Substitutions in a nanobody against a DUF5605 domain-containing protein

The target is a DUF5605 domain-containing protein from the Terrabacteria group: MNPEEVLWWSKGGKLTGSSPDRIAFLRRIVEESPGGVLDPLPSDWDVPCAGVKDDYYLYYFGFNQPKFRNMNRKAGIHYRVEIIDTWNMTVETLPGTYEGSFRIELPGTQYMAVRLTRAVS

The starting binder is a nanobody, numbered sequentially along its chain: EVQLVESGGGLVQTGDSLRLSCAASGSIISGSTAAWFRQAPGKQRELVARVWGNGNTHYADFAKVRFTISRDTAKQTVYLQMSSLRPEDTAVYYCAVFAGYRNYWGQGTQVTVSS

Every structure and binding effect described here is predicted by computation rather than measured.

The first mutant, Asn103→Asp in the binder's CDR3, behaves in the predictions as a compromised binder. In the parent, Asn103 hydrogen bonds to the backbone of target Val91 and Thr93, whereas the mutant cannot be placed on the target with confidence. Aspartate has nearly the shape of asparagine but lacks its hydrogen-donating amide, and its charge would lie near target Glu92. Either difference could explain the loss, and Asn103 stays.

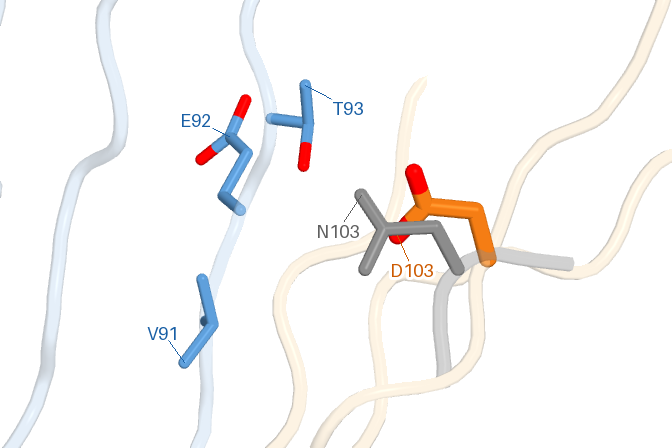
Asn103→Asp beside target Val91, Glu92 and Thr93, with the old side chain in gray, the new one in orange and target residues in blue. Dashes in these pictures mark polar contacts in a single prediction; the text follows the consensus of the predictions, so the two can differ.

Put simply, Tyr101→Phe, also in CDR3, is predicted to make the binder stick more tightly. Tyr101 packs against target Phe25, Arg28 and Val91 and hydrogen bonds to the backbone of Phe25, which lies in a helix. Phenylalanine gives up that bond, keeps the packing and adds target Ile29. The hydroxyl thus seems dispensable, and a plain ring may settle better among these nonpolar groups. This mutant becomes the parent.

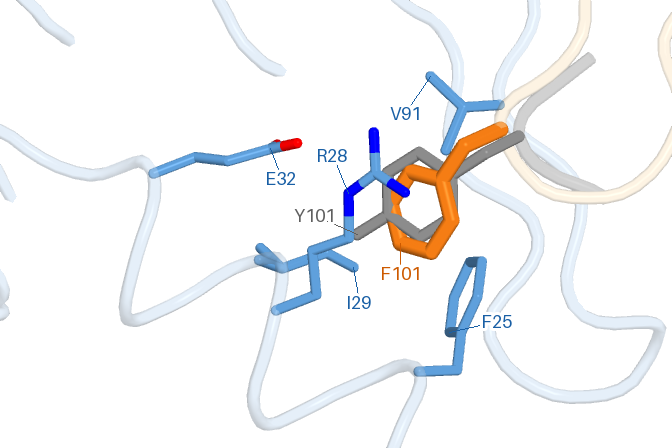
Tyr101→Phe with target Phe25, Arg28, Ile29, Glu32 and Val91.

One would expect the Arg102→Lys mutant to bind about as tightly as the parent. This CDR3 arginine only grazes target Val91, and the lysine makes no lasting contact. Exchanging one positive side chain for another at the margin of the interface apparently matters little, and the parent is retained.

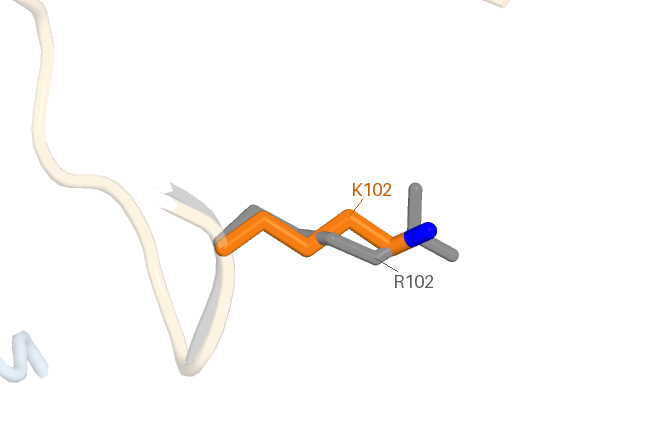
Arg102→Lys, with no target residue near enough to be drawn.

Against the parent, the Phe101→Lys mutant loses heavily on predicted affinity. The ring's packing against target Phe25, Arg28, Ile29 and Val91 gives way to a complex with no reliable arrangement. Lysine removes a broad nonpolar surface and would bring a positive charge close to that of Arg28, a likely source of repulsion. Phe101 is kept.

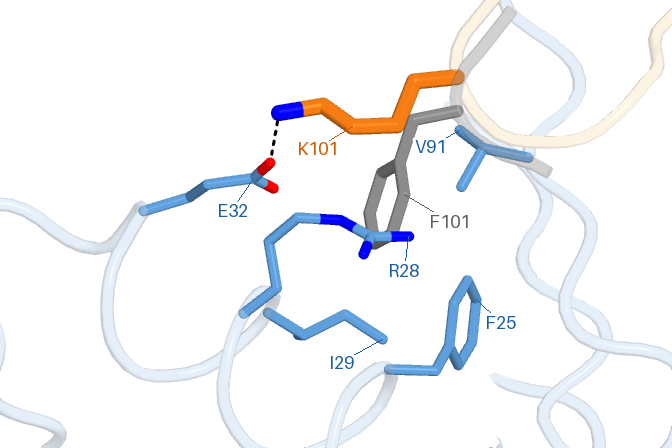
Phe101→Lys with target Phe25, Arg28, Ile29, Glu32 and Val91.

In the Trp52→Ala mutant, modelled recognition of the target is far poorer than in the parent. Trp52, in CDR2, lies against target Glu105, Leu106 and Pro107, where a strand runs into a loop. With alanine there, no convincing binding mode emerges. A methyl group cannot cover the surface that an indole ring does, which suggests that the tryptophan is an anchor. It remains in place.

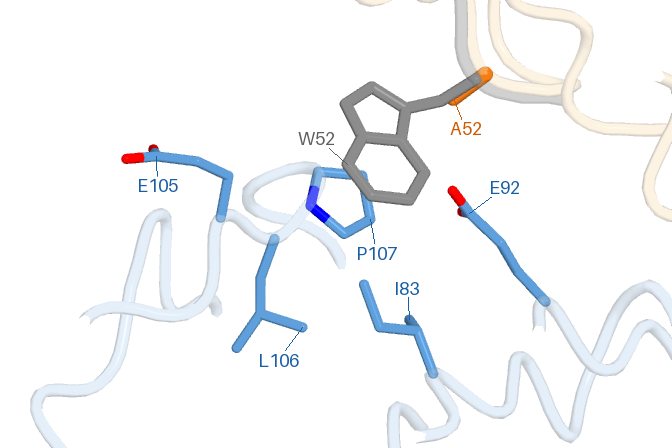
Trp52→Ala, laid onto the parent's pose, with target Ile83, Glu92, Glu105, Leu106 and Pro107.

For Phe101→Leu, the computed verdict is that binding worsens. Leucine still meets target Phe25 and Arg28 but no longer reaches Ile29 or Val91. Elsewhere, binder Arg50 stops packing against target Glu92, and binder Gly100 loses its backbone hydrogen bond to target Met89. Being hydrophobic is evidently not enough here, and the smaller side chain may let the neighbouring contacts slip. The parent is unchanged.

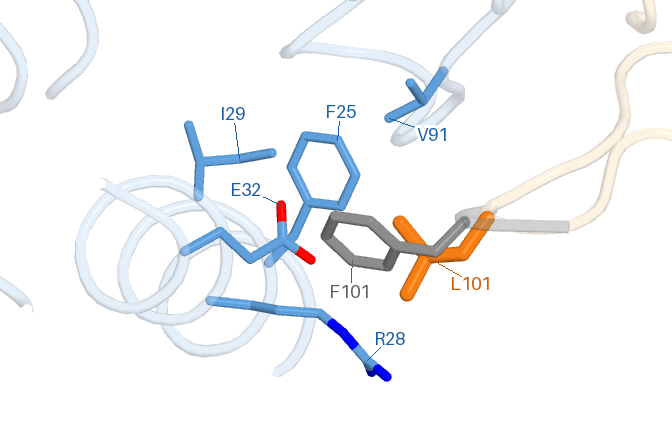
Phe101→Leu with target Phe25, Arg28, Ile29, Glu32 and Val91.

The Asn103→Tyr mutant behaves as a severely compromised binder in the model. In the current parent, Asn103 hydrogen bonds to the backbone of target Thr93, but with tyrosine the binder's position becomes uncertain. A bulky ring probably cannot fit where a short amide meets the strand. Together with the aspartate result, this suggests that both size and hydrogen-bonding ability matter, and asparagine is again retained.

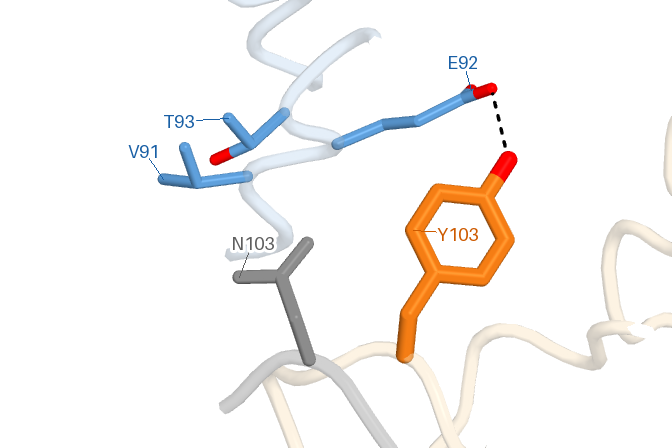
Asn103→Tyr with target Val91, Glu92 and Thr93.

Combining Ser32→Asp, Asn56→Asp and Phe101→Leu is predicted to make the binder stick much less tightly. In the parent, Ser32 of CDR1 brushes target Thr90, Asn56 of CDR2 hydrogen bonds to the backbone of target Pro107, and Phe101 packs against the helix. The mutant finds no dependable fit. Leucine alone did less harm, so the aspartates probably add to the damage, perhaps because Asp56 cannot donate a hydrogen bond to the proline carbonyl. Their effects cannot be separated, and the whole set is dropped.

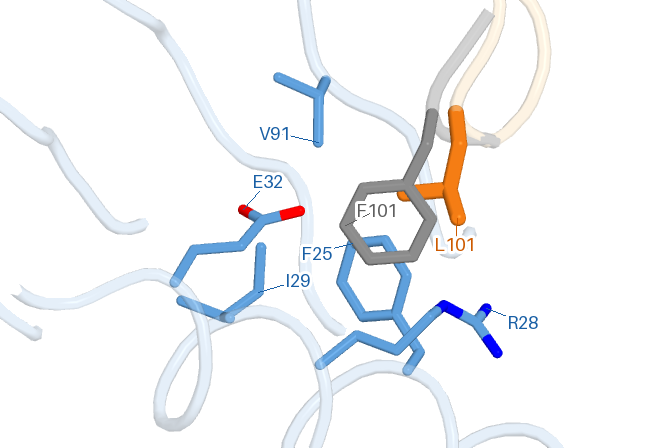
Phe101→Leu in the combined mutant, with target Phe25, Arg28, Ile29, Glu32 and Val91.

One would expect the mutant carrying Thr33→Ser, Asn54→Asp and Phe101→Met to bind far more weakly than the parent. Thr33 of CDR1 lightly touches target Thr90 and Glu92, Asn54 of CDR2 rests against target Thr109, and Phe101 supplies its aromatic packing. None of these contacts can be traced in the mutant, whose placement is unreliable. A flexible methionine may be a poor replacement for the ring, but the other substitutions could equally be responsible. None is carried forward.

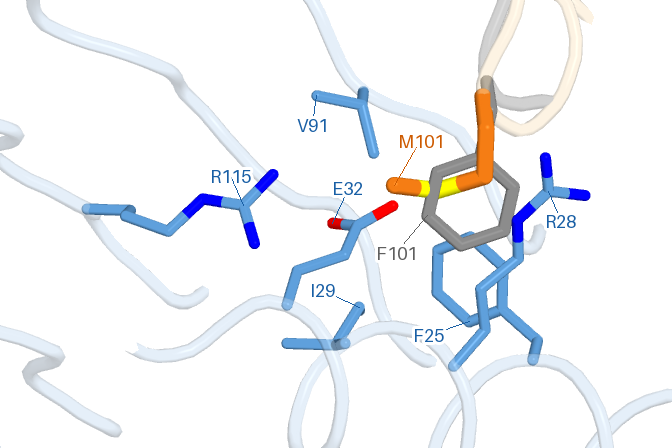
Phe101→Met in the combined mutant, with target Phe25, Arg28, Ile29, Glu32, Val91 and Arg115.

Against the parent, the combination of Gly31→Ala, Asn54→Leu and Gly100→Asp loses by a wide margin on predicted affinity. Gly31 of CDR1 skims target Asn88 and Thr90, Asn54 meets target Thr109, and Gly100 of CDR3 pairs its backbone with that of target Met89 and Val91. The model gives no trustworthy complex for the mutant. Such close backbone pairing may leave little room for a side chain at position 100, although that change is not isolated here. The parent stands.

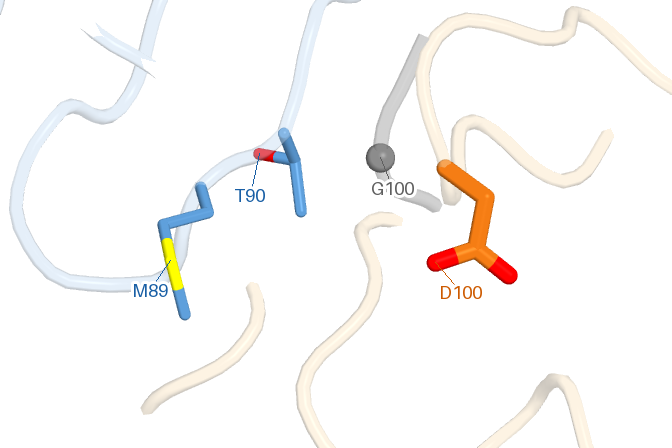
Gly100→Asp in the combined mutant, with target Met89 and Thr90.

In the Gly53→Ile mutant, predicted recognition of the target is improved over the parent. This CDR2 glycine hardly reaches target Asn88, a loop residue, whereas isoleucine packs against it. There is some cost, since binder Arg50 no longer packs on target Glu92 and binder Asn54 leaves target Thr109. The branched side chain presumably fills vacant space well enough to outweigh those losses. This mutant becomes the parent.

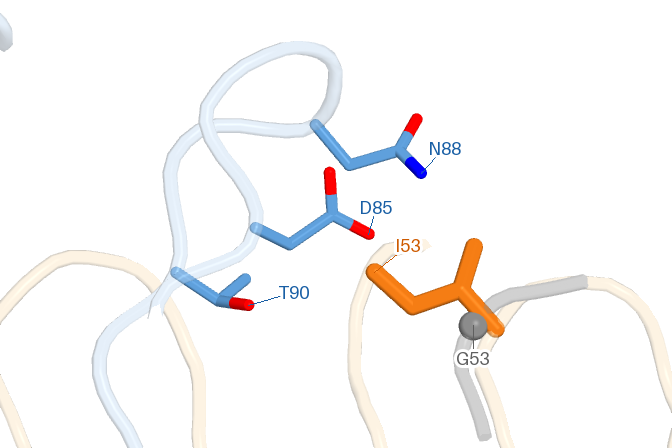
Gly53→Ile with target Asp85, Asn88 and Thr90.

For Thr33→Glu, Phe98→Met and Gly100→Lys together, the computed verdict is much weaker binding. In the parent, Thr33 sits at the edge of target Glu92, Phe98 of CDR3 packs against that same glutamate, and Gly100 makes a backbone hydrogen bond with target Val91. The mutant has no well-defined position on the target. Like charges near Glu92, loss of the ring and crowding of the backbone pairing are all plausible causes. All the substitutions are discarded.

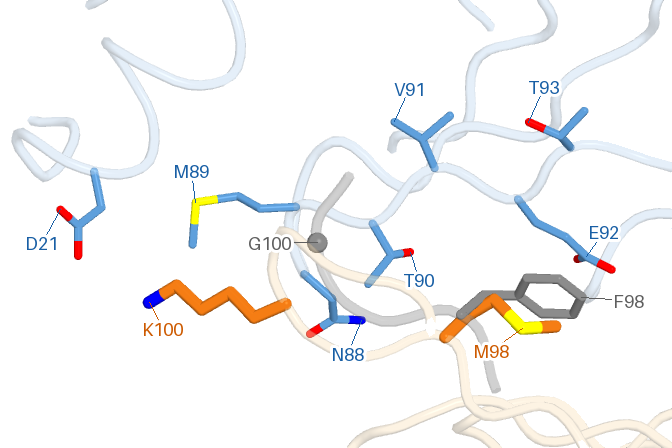
Gly100→Lys and Phe98→Met with target Asp21 and the stretch from Asn88 to Thr93.

The His58→Ser mutant behaves in the predictions as a binder roughly equivalent to the parent. Histidine and serine at this CDR2 position both pack against target Glu105, and in the mutant the binder's framework Gln44 also meets target Gly96. The imidazole ring appears unnecessary so long as a smaller side chain keeps the contact. With no clear gain, the parent keeps His58.

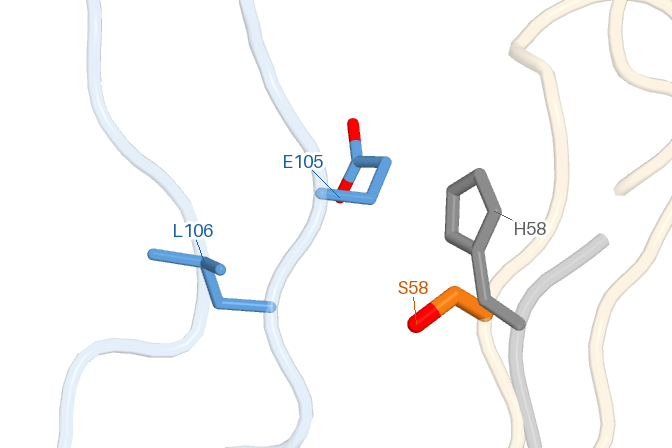
His58→Ser with target Glu105 and Leu106.

Put simply, introducing Thr33→Tyr, Ala99→Trp and Asn103→Tyr is predicted to loosen the binder's hold greatly. Thr33 and the CDR3 residue Ala99 make only glancing contact with target Glu92 and Thr90, respectively, while Asn103 hydrogen bonds to the backbone of target Val91 and Thr93. No credible docking is found with the large rings in their place. Asn103→Tyr was very damaging by itself in an earlier parent and could account for the result, so little is learned about the other positions. The set is rejected.

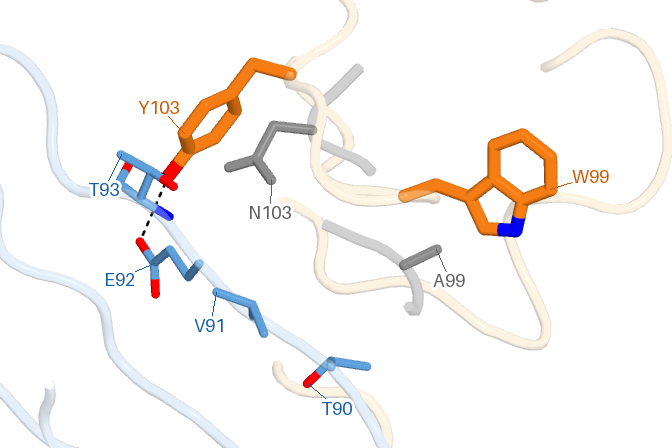
Asn103→Tyr and Ala99→Trp with target Thr90, Val91, Glu92 and Thr93.

One would expect the mutant with Arg50→Tyr, His58→Ser and Phe101→Glu to bind far more tightly than the parent. In CDR2, Arg50 forms a salt bridge with target Glu92; tyrosine instead hydrogen bonds to Glu92 and packs against both it and target Glu105. Ser58 keeps the histidine's contact with Glu105. Glu101 gives up the ring's packing on target Ile29 and Val91, but stays against target Phe25 and forms a salt bridge with target Arg28. In the binder's framework, Gln44 now packs on target Gly96 and hydrogen bonds to the backbone of target Thr97, and Leu47 reaches Glu105. Binder Trp52 loses a contact with target Ile83.

Because His58→Ser alone made little difference, the gain probably comes from Tyr50, Glu101 or the combination. The new salt bridge also fits the poor showing of lysine at position 101, since Arg28 should welcome a negative neighbour and repel a positive one. This mutant becomes the parent, with all three substitutions carried forward.

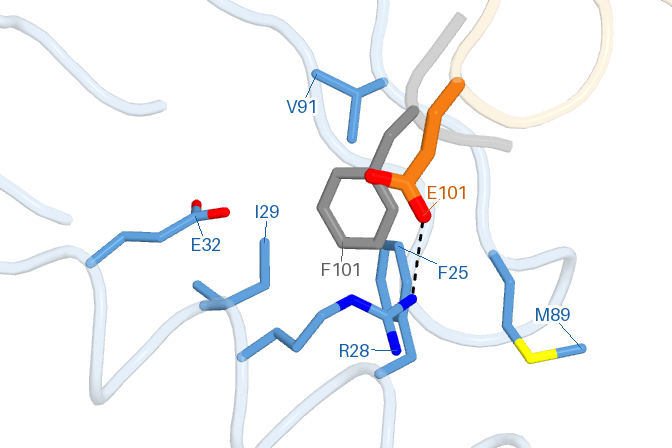
Phe101→Glu in the combined mutant, with target Phe25, Arg28, Ile29, Glu32, Met89 and Val91.

Against that parent, the Ser58→Gly mutant loses badly on predicted affinity. Ser58 packs against target Glu105, and without its side chain the complex can no longer be modelled with confidence. So small a contact does not fully explain so large an effect. Glycine may also make this part of CDR2 too flexible, which histidine and serine would not. Ser58 is retained.

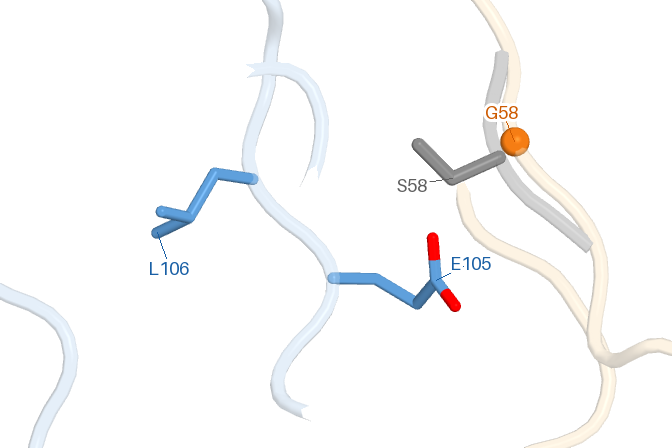
Ser58→Gly, laid onto the parent's pose, with target Glu105 and Leu106.

The best design overall differs from the start by Arg50→Tyr, Gly53→Ile, His58→Ser and Tyr101→Glu. It has a confidently modelled interface and is predicted to bind far better than the starting nanobody.

Its sequence is: EVQLVESGGGLVQTGDSLRLSCAASGSIISGSTAAWFRQAPGKQRELVAYVWINGNTSYADFAKVRFTISRDTAKQTVYLQMSSLRPEDTAVYYCAVFAGERNYWGQGTQVTVSS

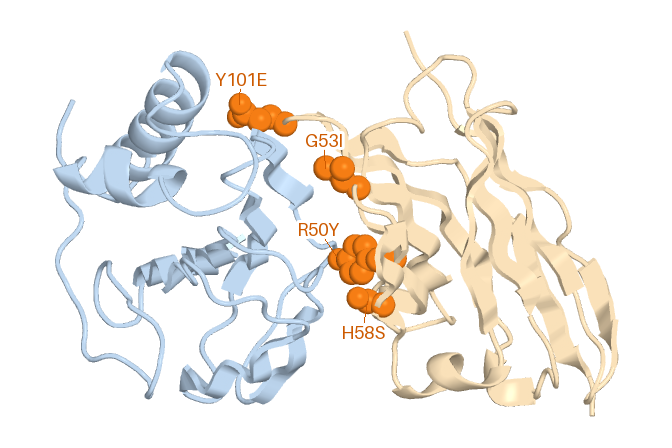
The final complex, with the target in pale blue, the binder in pale orange and the side chains that differ from the start as orange spheres.

The predictions favor a binder that follows the target strand from Val91 to Thr93 and holds the surfaces on either side. Along the strand, CDR3 offers the backbone of Gly100 and the small neutral amide of Asn103, while binder Phe98 and Tyr50 cover target Glu92. At the target helix, binder position 101 does well with a phenylalanine for packing or, in the company of Tyr50 and Ser58, a glutamate paired with target Arg28. CDR2 is best served by the large ring of Trp52 over target Glu105 to Pro107, a space-filling Ile53 against target Asn88, and serine or histidine at position 58. Binder Asn56 bonds to the backbone of target Pro107, and framework Phe37, Gln44, Arg45 and Trp105 meet the target loop from Pro95 to Thr97, though none of these was varied alone.

The predictions disfavor lysine or leucine at binder position 101, aspartate or tyrosine at 103, alanine at 52 and glycine at 58. Charged side chains at position 100 also warrant caution, although they appear only alongside other substitutions.